# Substitutions in a minibinder against FlgN

The target is the flagellar export chaperone FlgN from Enterobacterales.

Target sequence: MDKLYPILTQMKTSLDELEAIMIEEVNQLNRAQINPVSLQVLADNKNQLLTTIQYYDDMRRQQEQHSATQAPYPGHGKLFSSWQQVNEKVRNTKALNQQVESLLQSHMKKNQHIQKAIDHVGRSSSLYGPAGESSQVSGGHKYNISI

Starting binder sequence: MTLSEEIKKELKRLAEKLERLKRNGDDASDKEIESVVEAMLVLAVMYRISDISDRFGFISPFFFRFFLRDDNQ

Predicted starting complex, target first:
């Protein structure tokens, strides 16, 4: 029973750190140009915090079995209040995770579009270059796409 | 197809493009190689973030009840 409160406190602390990391992750993903080095550091820190939170949650569940109590700890006002704070922080990080996923989808589509545009320019240059006058004969634009 | 699978597919496409560019070996290919490598670095970190994002479903079995309802819409 007396071990649950410190575990919940560590979970709250780790969730606060996770929220701060994810806010910065969203900020980095909102930049016009992605910095993969800074994002990699944030991702590694996020993964470590998720592992830490999972560890404390495993410890919490072990203490519940040992003390014959369960979340949300009714009749234990301090534990109940701490558990509600954990839940609030999880909801906050879930909302941030949804933002991250939406930003990743946007960047994925943008990256694909840019790379496909570069592919088309490369083909056009090859077909319309000085040696490629026959490609200028209405060339690679139509034939590059068939099949 | 999941976002992680989409990113992985694009990484494979760019890896094949990179191999073709390396075989050409001219100066124009060198600049396009740099562009492709830069794109692959961004996609690789995005893949890692997407994979970690999937882990949120495993934070706690207690939280799965709430997350599963939200995931189902």
């Amino acid at each position: 029973m007396d071990k649950l409160y410190p575990i919940l406190t560590q979970m709250k602390t780790s969730l606060d750190e996770l929220e701060a990391i994810m806010i910065e992750e969203v900020n980095q993903l909102n930049r016009a140009q992605i910095n993969p080095v800074s994002l990699q550091v944030l991702a590694d820190n996020k993964n470590q915090l998720l592992t830490t939170i999972q560890y404390y949650d495993d410890m919490r569940r072990q203490q519940e079995q040992h003390s014959a109590t369960q979340a949300p700890y009714p009749g234990h006002g301090k534990l109940f209040s701490s558990w509600q704070q954990v839940n609030e922080k999880v909801r906050n990080t879930k909302a941030l995770n949804q933002q991250v996923e939406s930003l990743l989808q946007s960047h994925m589509k943008k990256n694909q579009h840019i790379q496909k545009a570069i592919d088309h320019v490369g083909r056009s240059s090859s077909l319309y270059g000085p040696a490629g006058e026959s490609s200028q004969v209405s060339g690679g634009h139509k034939y590059n796409i068939s099949i | 197809m999941t976002l992680s699978e989409e990113i992985k597919k694009e990484l494979k496409r760019l890896a094949e493009k990179l191999e073709r560019l390396k075989r050409n070996g001219d100066d124009a290919s060198d600049k396009e190689i740099e562009s492709v490598v830069e794109a692959m670095l961004v996609l690789a970190v995005m893949y890692r973030i997407s994979d970690i994002s999937d882990r949120f479903g495993f934070i706690s079995p207690f939280f799965f009840r709430f997350f599963l309802r939200d995931d189902n819409q």

All structures and binding outcomes here are computed, with nothing measured in the laboratory.

## Round 1: Arg48→Ile

Problem: Arg48, in the binder's second helix, rests against target Ala43 and forms a salt bridge with target Asp44. Compared with the parent sequence (the best design so far), is Arg48→Ile predicted to be better, worse or tied?

Solution: Worse. The binder repositions, and isoleucine only grazes target Gln40 and Ala43. Losing the charge pair is the likely cost.

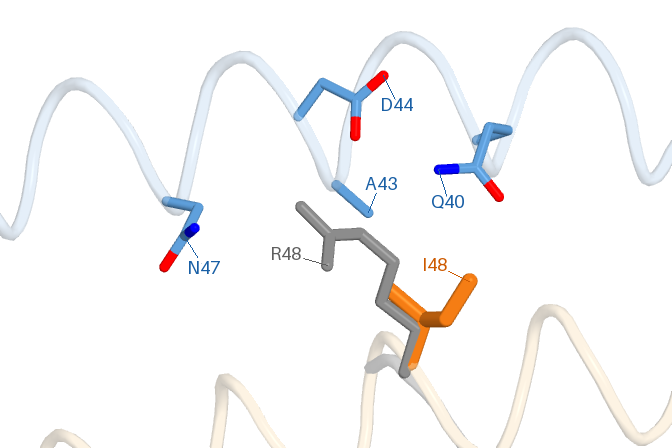
Arg48→Ile, with the old side chain gray, the new one orange, and target Gln40, Ala43, Asp44 and Asn47 blue. Only one of the repeated predictions is pictured each time, with dashes for its possible hydrogen bonds; only those that persist from model to model count as bonds in the text.

## Round 2: Ile59→Met

Problem: Binder loop residue Ile59 brushes target Leu50 and Gln54. What does Ile59→Met do to predicted binding?

Solution: Nothing notable. Methionine settles against target Leu50 and Ile53, but either hydrophobic side chain seems adequate here.

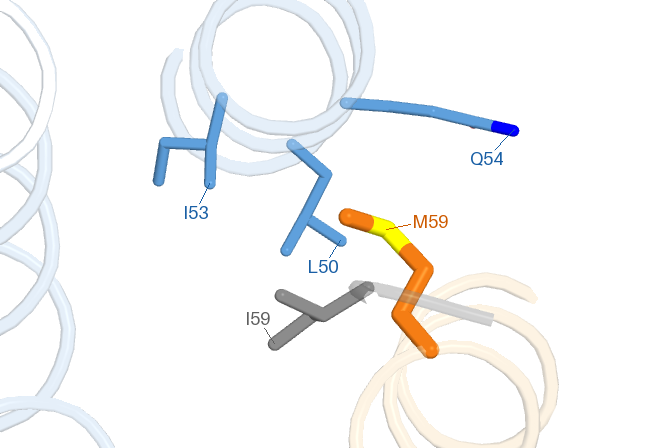
Ile59→Met with target Leu50, Ile53 and Gln54.

## Round 3: Phe56→Tyr

Problem: Phe56, in the second helix, nestles among target Leu18, Met22, Leu50 and Asn97. In the model, does Phe56→Tyr tighten or loosen the complex?

Solution: Neither. Tyrosine loses target Met22 but hydrogen-bonds to Thr93 and the backbone of Val90 and Lys94. These bonds may only repay the cost of burying a hydroxyl.

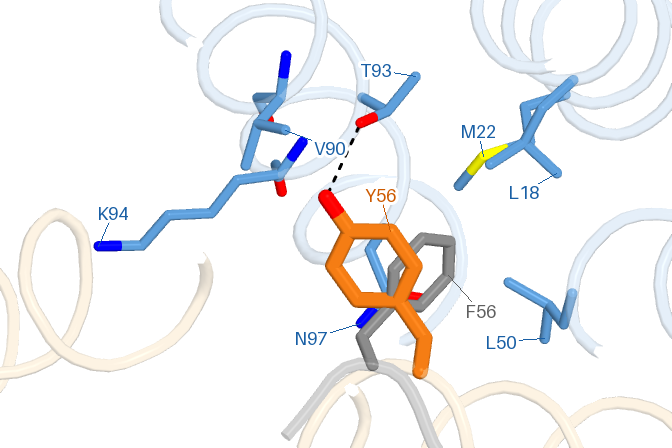
Phe56→Tyr among target Leu18, Met22, Leu50, Val90, Thr93, Lys94 and Asn97.

## Round 4: Arg48→Phe, Ile52→Glu, Pro61→Asp

Problem: Binder Arg48 pairs with target Asp44, Ile52 lies against target Ala43, Lys46 and Asn47, and loop residue Pro61 has no lasting contact. Can I order this variant without expecting to lose binding?

Solution: No, predicted binding drops. Phe48 gives up the salt bridge, and Asp61 just reaches target Lys94. Glu52 pairs with target Lys46 but sits near the like-charged Glu25. The lost bridge is a suspect, as in round 1, though no substitution is isolated.

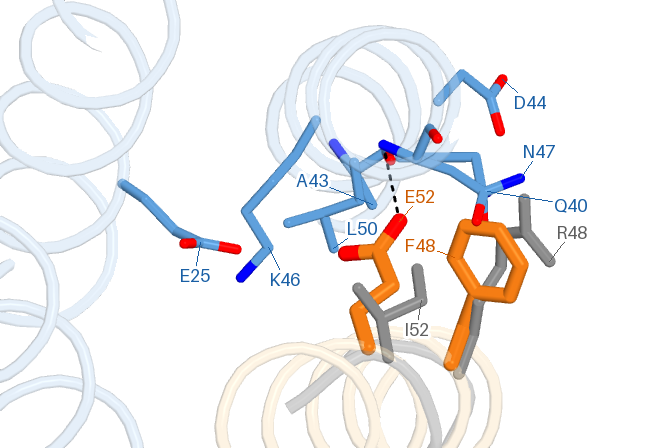
Ile52→Glu and Arg48→Phe with target Glu25, Ala43, Asp44, Lys46 and Asn47.

## Round 5: Ile7→Phe

Problem: Ile7, in the first helix, contacts target Met108. Is predicted binding worse or better with Ile7→Phe?

Solution: Better, and this becomes the parent sequence. The binder adjusts its position, and the ring reaches target Leu104 as well as Met108, probably covering this hydrophobic patch more fully.

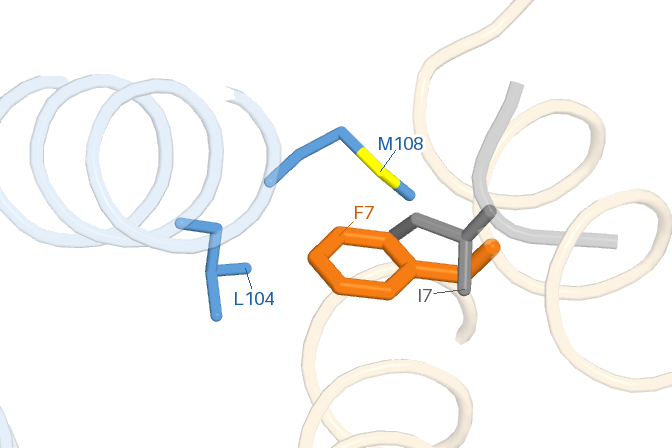
Ile7→Phe with target Leu104 and Met108.

## Round 6: Glu32→Gln

Problem: Glu32, in the second helix, leans on target Ile118. Tag the Glu32→Gln prediction as better, worse or a tie.

Solution: A tie, so Glu32 stays. The binder moves, leaving glutamine in light contact with target Ile118 and Gly122. The negative charge appears to matter little.

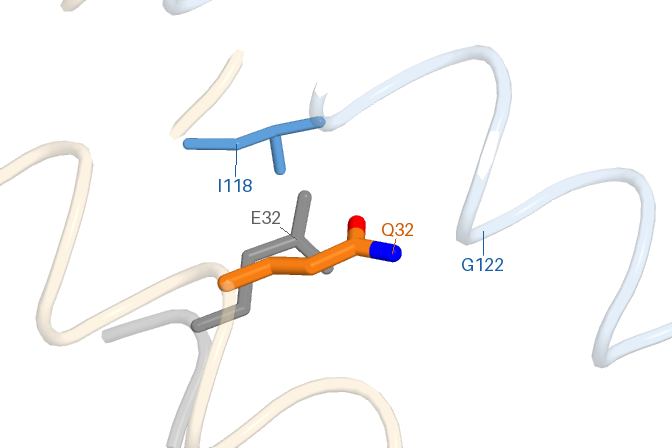
Glu32→Gln with target Ile118 and Gly122.

## Round 7: Glu6→Leu, Val45→Ala, Arg55→His

Problem: Binder Glu6 skims target Met108, and Val45 sits against target Pro36, Leu39 and Gln40. Arg55 hydrogen-bonds to target Asn47 and touches Leu50. What do these substitutions do to modelled binding?

Solution: It holds steady. Leu6 and Ala45 keep the same neighbours, while His55 disengages. As the binder resettles, its Leu41, Met46 and Phe67 gain contacts, which may offset that loss.

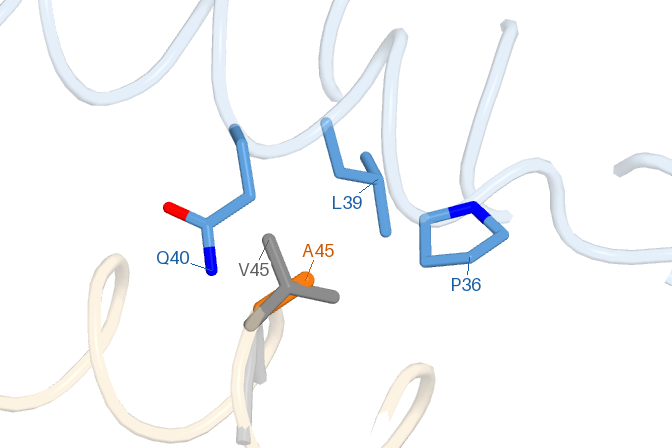
Val45→Ala with target Pro36, Leu39 and Gln40.

## Round 8: Phe7→Ile, Arg48→Val, Phe66→Ile

Problem: Binder Phe7 covers target Leu104 and Met108, Arg48 pairs with target Asp44, and loop residue Phe66 touches target Leu50. Do these substitutions tighten or loosen the computed complex?

Solution: They loosen it. Ile7 keeps only a faint contact with target Met108, Val48 cannot form the salt bridge, and Ile66 meets target Val90 instead. Rounds 1 and 5 make the first two substitutions plausible causes, but their shares are unknown.

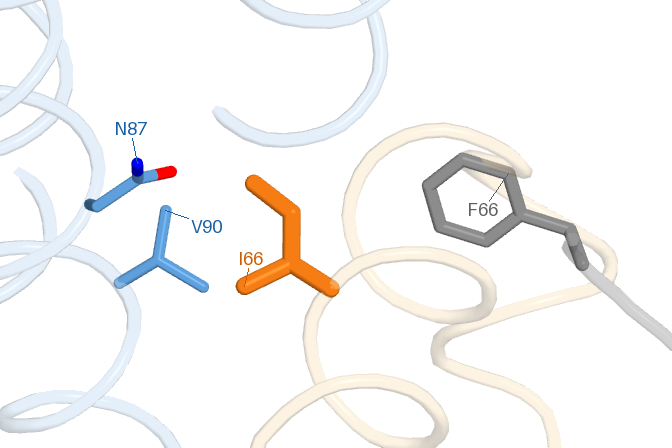
Phe66→Ile with target Asn87 and Val90, the old binder overlaid on the new pose.

## Round 9: Arg55→Lys

Problem: Arg55, in the second helix, hydrogen-bonds to target Asn47 and rests on Leu50. Can I order Arg55→Lys without worrying about predicted binding?

Solution: Yes, it should hold steady, though the parent sequence keeps arginine. The binder shifts and lysine merely grazes target Asn47, suggesting that another long, positive side chain can manage without the hydrogen bond.

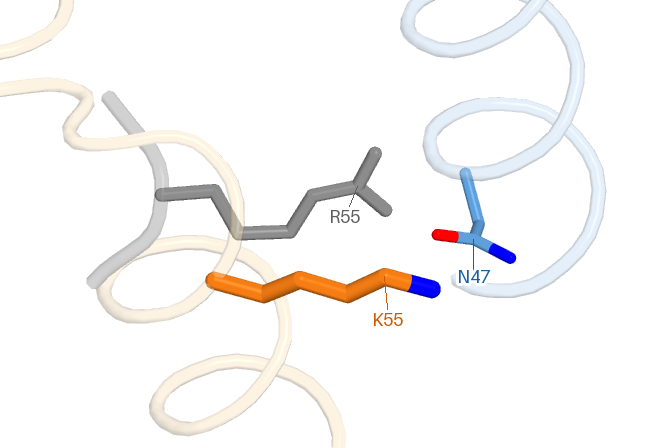
Arg55→Lys with target Asn47, the old binder overlaid on the new pose.

## Round 10: Phe63→Tyr

Problem: In the parent sequence, loop residue Phe63 has no consistent target contact. Is computed binding worse or better with Phe63→Tyr?

Solution: Neither. Tyrosine only brushes target Asp57, probably too lightly to matter.

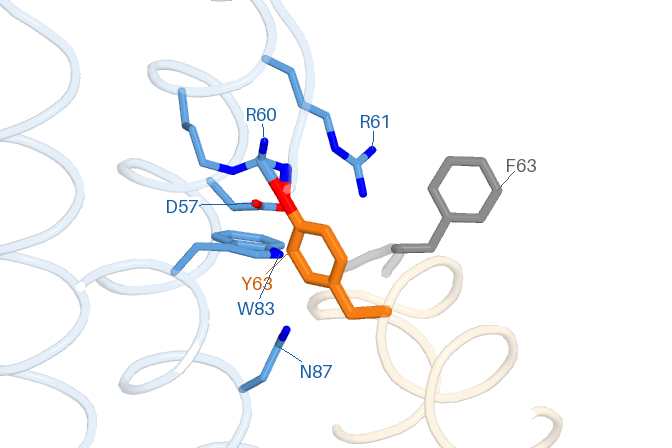
Phe63→Tyr near target Asp57, Arg60, Arg61, Trp83 and Asn87.

## Round 11: Lys31→Tyr, Ile52→Val, Phe63→Arg

Problem: Neither Lys31, in the second helix, nor Phe63 engages the target steadily, while Ile52 contacts target Ala43, Lys46 and Asn47. Tag this variant's prediction as better, worse or a tie.

Solution: Better, and all three enter the parent sequence. Tyr31 lies against target Pro130, a favorable pairing of rings. Val52 retains target Lys46 and Asn47, and Arg63 skims target Lys94. The repositioned binder also gains hydrogen bonds from Ser35 to target Gln115. No single substitution can be credited.

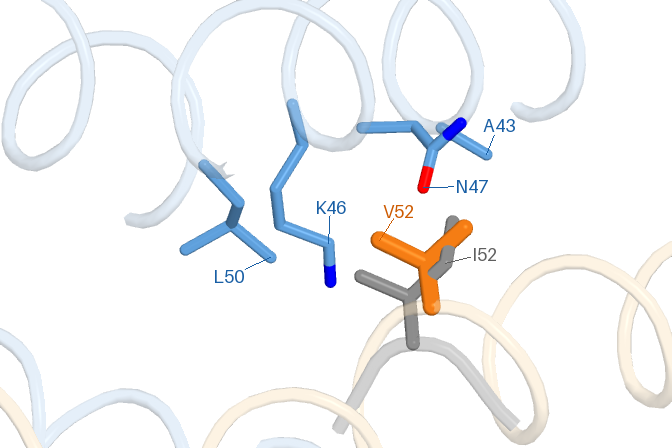
Ile52→Val with target Ala43, Lys46, Asn47 and Leu50.

## Round 12: Phe56→Asp

Problem: Binder Phe56 now sits among target Leu18, Met22, Leu50, Thr93 and Asn97. What does Phe56→Asp do to predicted binding?

Solution: It weakens binding. Aspartate finds no stable partner, and the binder moves. A short, charged side chain presumably cannot fill a largely hydrophobic site that accepts either phenylalanine or tyrosine.

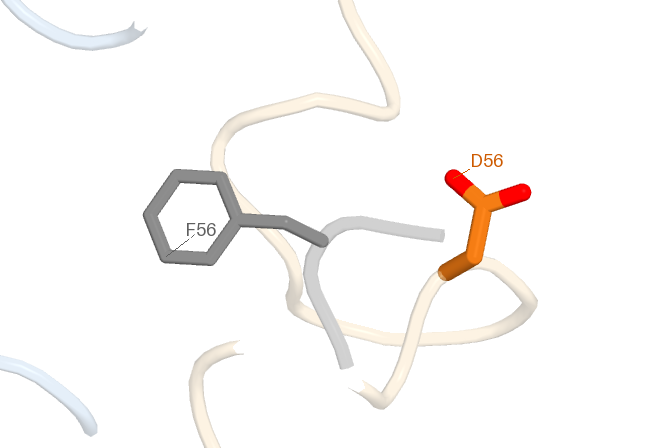
Phe56→Asp, with the old binder overlaid on the new pose and no target residue close enough to draw.

## Round 13: Arg55→Ile

Problem: Binder Arg55 now hydrogen-bonds to target Thr51 and to Asn47, including its backbone, while touching Leu50. In the model, does Arg55→Ile tighten or loosen the complex?

Solution: It loosens the complex greatly, and no reliable binding arrangement emerges. Since lysine, and histidine in combination, are tolerated in an earlier parent sequence, the trouble may be a branched, nonpolar side chain on a polar patch, beyond the loss of particular bonds.

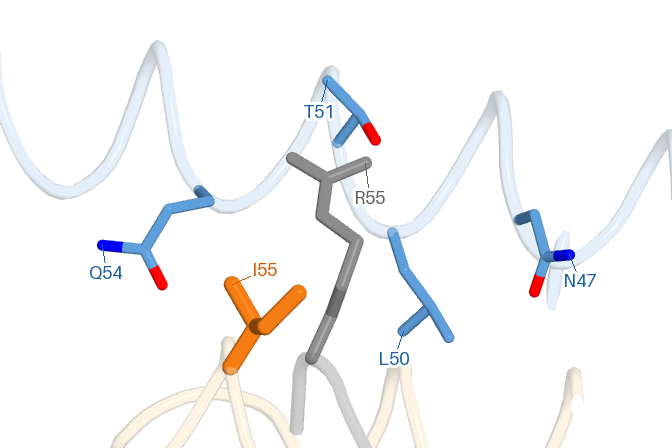
Arg55→Ile with target Asn47, Leu50, Thr51 and Gln54.

## Round 14: Glu10→Ile

Problem: Glu10, in the first helix, lies along target Met108 and hydrogen-bonds to Gln112. Can I order Glu10→Ile without expecting weaker binding?

Solution: No, binding is predicted to drop. Isoleucine touches target Met108 and Asn111 but cannot make that hydrogen bond. Binder Leu14 and Lys17 also lose target Gln115, and Lys17 loses its salt bridge to target Asp119. Glutamate may help keep this helix aligned.

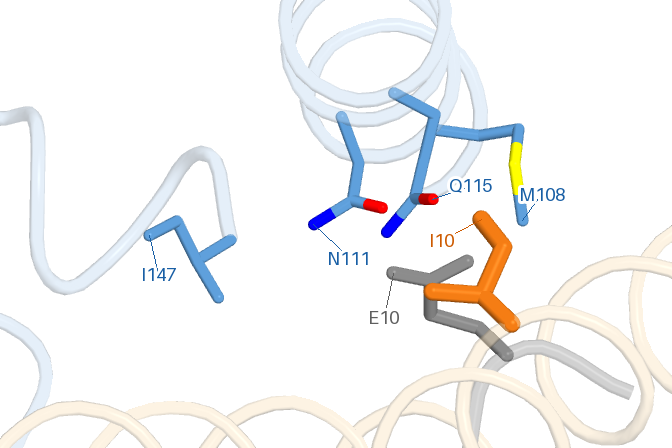
Glu10→Ile with target Met108, Asn111 and Gln115, the old binder overlaid on the new pose.

## Round 15: Tyr31→Arg, Ser35→Ala, Arg55→Phe

Problem: Along the second helix, Tyr31 contacts target Pro130, Ser35 hydrogen-bonds to target Gln115, and Arg55 bonds to target Asn47 and Thr51. Is modelled binding worse or better with these substitutions?

Solution: Much worse. Arg31 and Phe55 make no lasting contacts, and Ala35 only grazes target Ile118. A nonpolar residue at 55 echoes round 13, but all three losses could contribute.

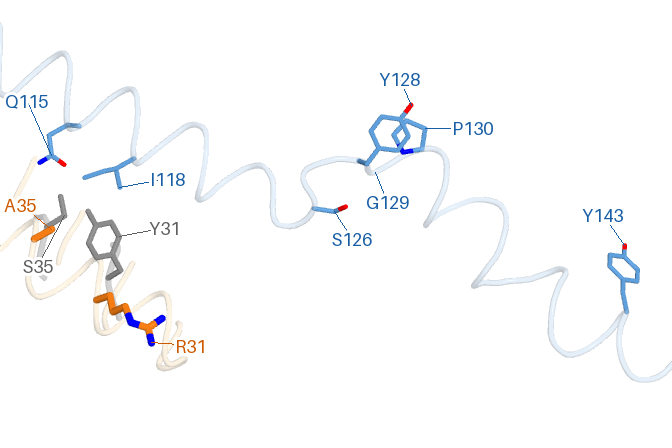
Tyr31→Arg and Ser35→Ala near target Gln115, Ile118, Tyr128 and Pro130.

## Round 16: Val52→His

Problem: Binder Val52 fits against target Lys46 and Asn47. Tag the Val52→His prediction as better, worse or a tie.

Solution: Worse. Histidine adds contacts with target Ala43 and Leu50, but the binder is displaced and its Ile59 loses target Leu50 and Gln54. The bulkier, polar ring probably fits less well than valine.

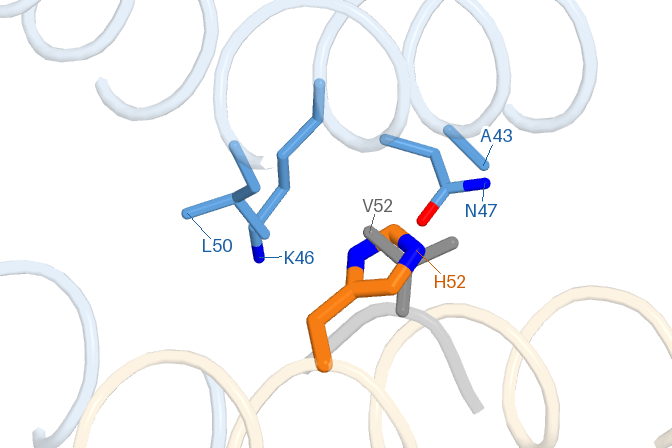
Val52→His with target Ala43, Lys46, Asn47 and Leu50.

## Round 17: Leu43→Ile, Met46→Ser, Arg48→Glu

Problem: In the second helix, Leu43 touches target Asn111, Met46 meets target Ile34, Leu104 and His107, and Arg48 pairs with target Asp44. What do these substitutions do to predicted binding?

Solution: They weaken it severely, and the model cannot place the binder with confidence. Serine would remove hydrophobic bulk, and glutamate would set a negative charge beside target Asp44. Either could hurt, but neither is separated from Leu43→Ile.

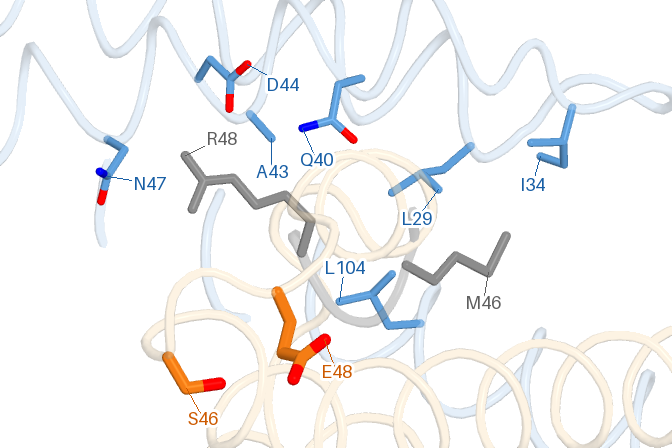
Arg48→Glu and Met46→Ser near target Ile34, Asp44 and Leu104, the variant overlaid on the earlier design's pose.

## What FlgN wants from a binder

The best design comes from round 11 and carries Ile7→Phe, Lys31→Tyr, Ile52→Val and Phe63→Arg. It is predicted to bind better than the starting design, with a confidently modelled interface.

Final binder sequence: MTLSEEFKKELKRLAEKLERLKRNGDDASDYEIESVVEAMLVLAVMYRISDVSDRFGFISPFRFRFFLRDDNQ

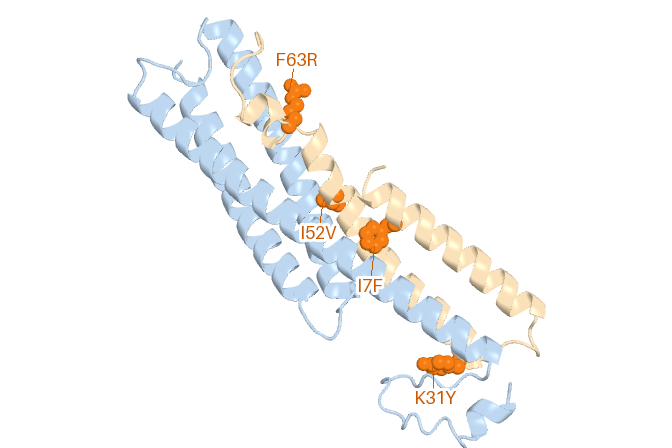
The final complex, with the target pale blue, the binder pale orange and side chains that differ from the start as orange spheres.

The predictions favor aromatic rings at two binder positions: phenylalanine at 7, over target Leu104 and Met108, and phenylalanine or tyrosine at 56, beside target Leu18 and Leu50. Position 52 appears to suit a compact aliphatic residue. Binder Met46, Ile49 and Phe62 supply further hydrophobic contacts, although none is tested alone.

They also favor keeping polar partners: Arg48 for target Asp44, Glu10 for target Gln112, and arginine at 55 for target Asn47 and Thr51, with lysine tolerated in an earlier parent sequence. Tyr31 and Ser35 contact the target in the best design, but their individual worth is unresolved. Positions 32, 59 and 63 tolerate the conservative substitutions tried.

The predictions argue against removing the positive charge at 48, placing nonpolar side chains at 10 or 55, putting aspartate at 56, or enlarging 52 to histidine. Extra contacts alone do not ensure tighter predicted binding, especially when they come at the expense of contacts elsewhere.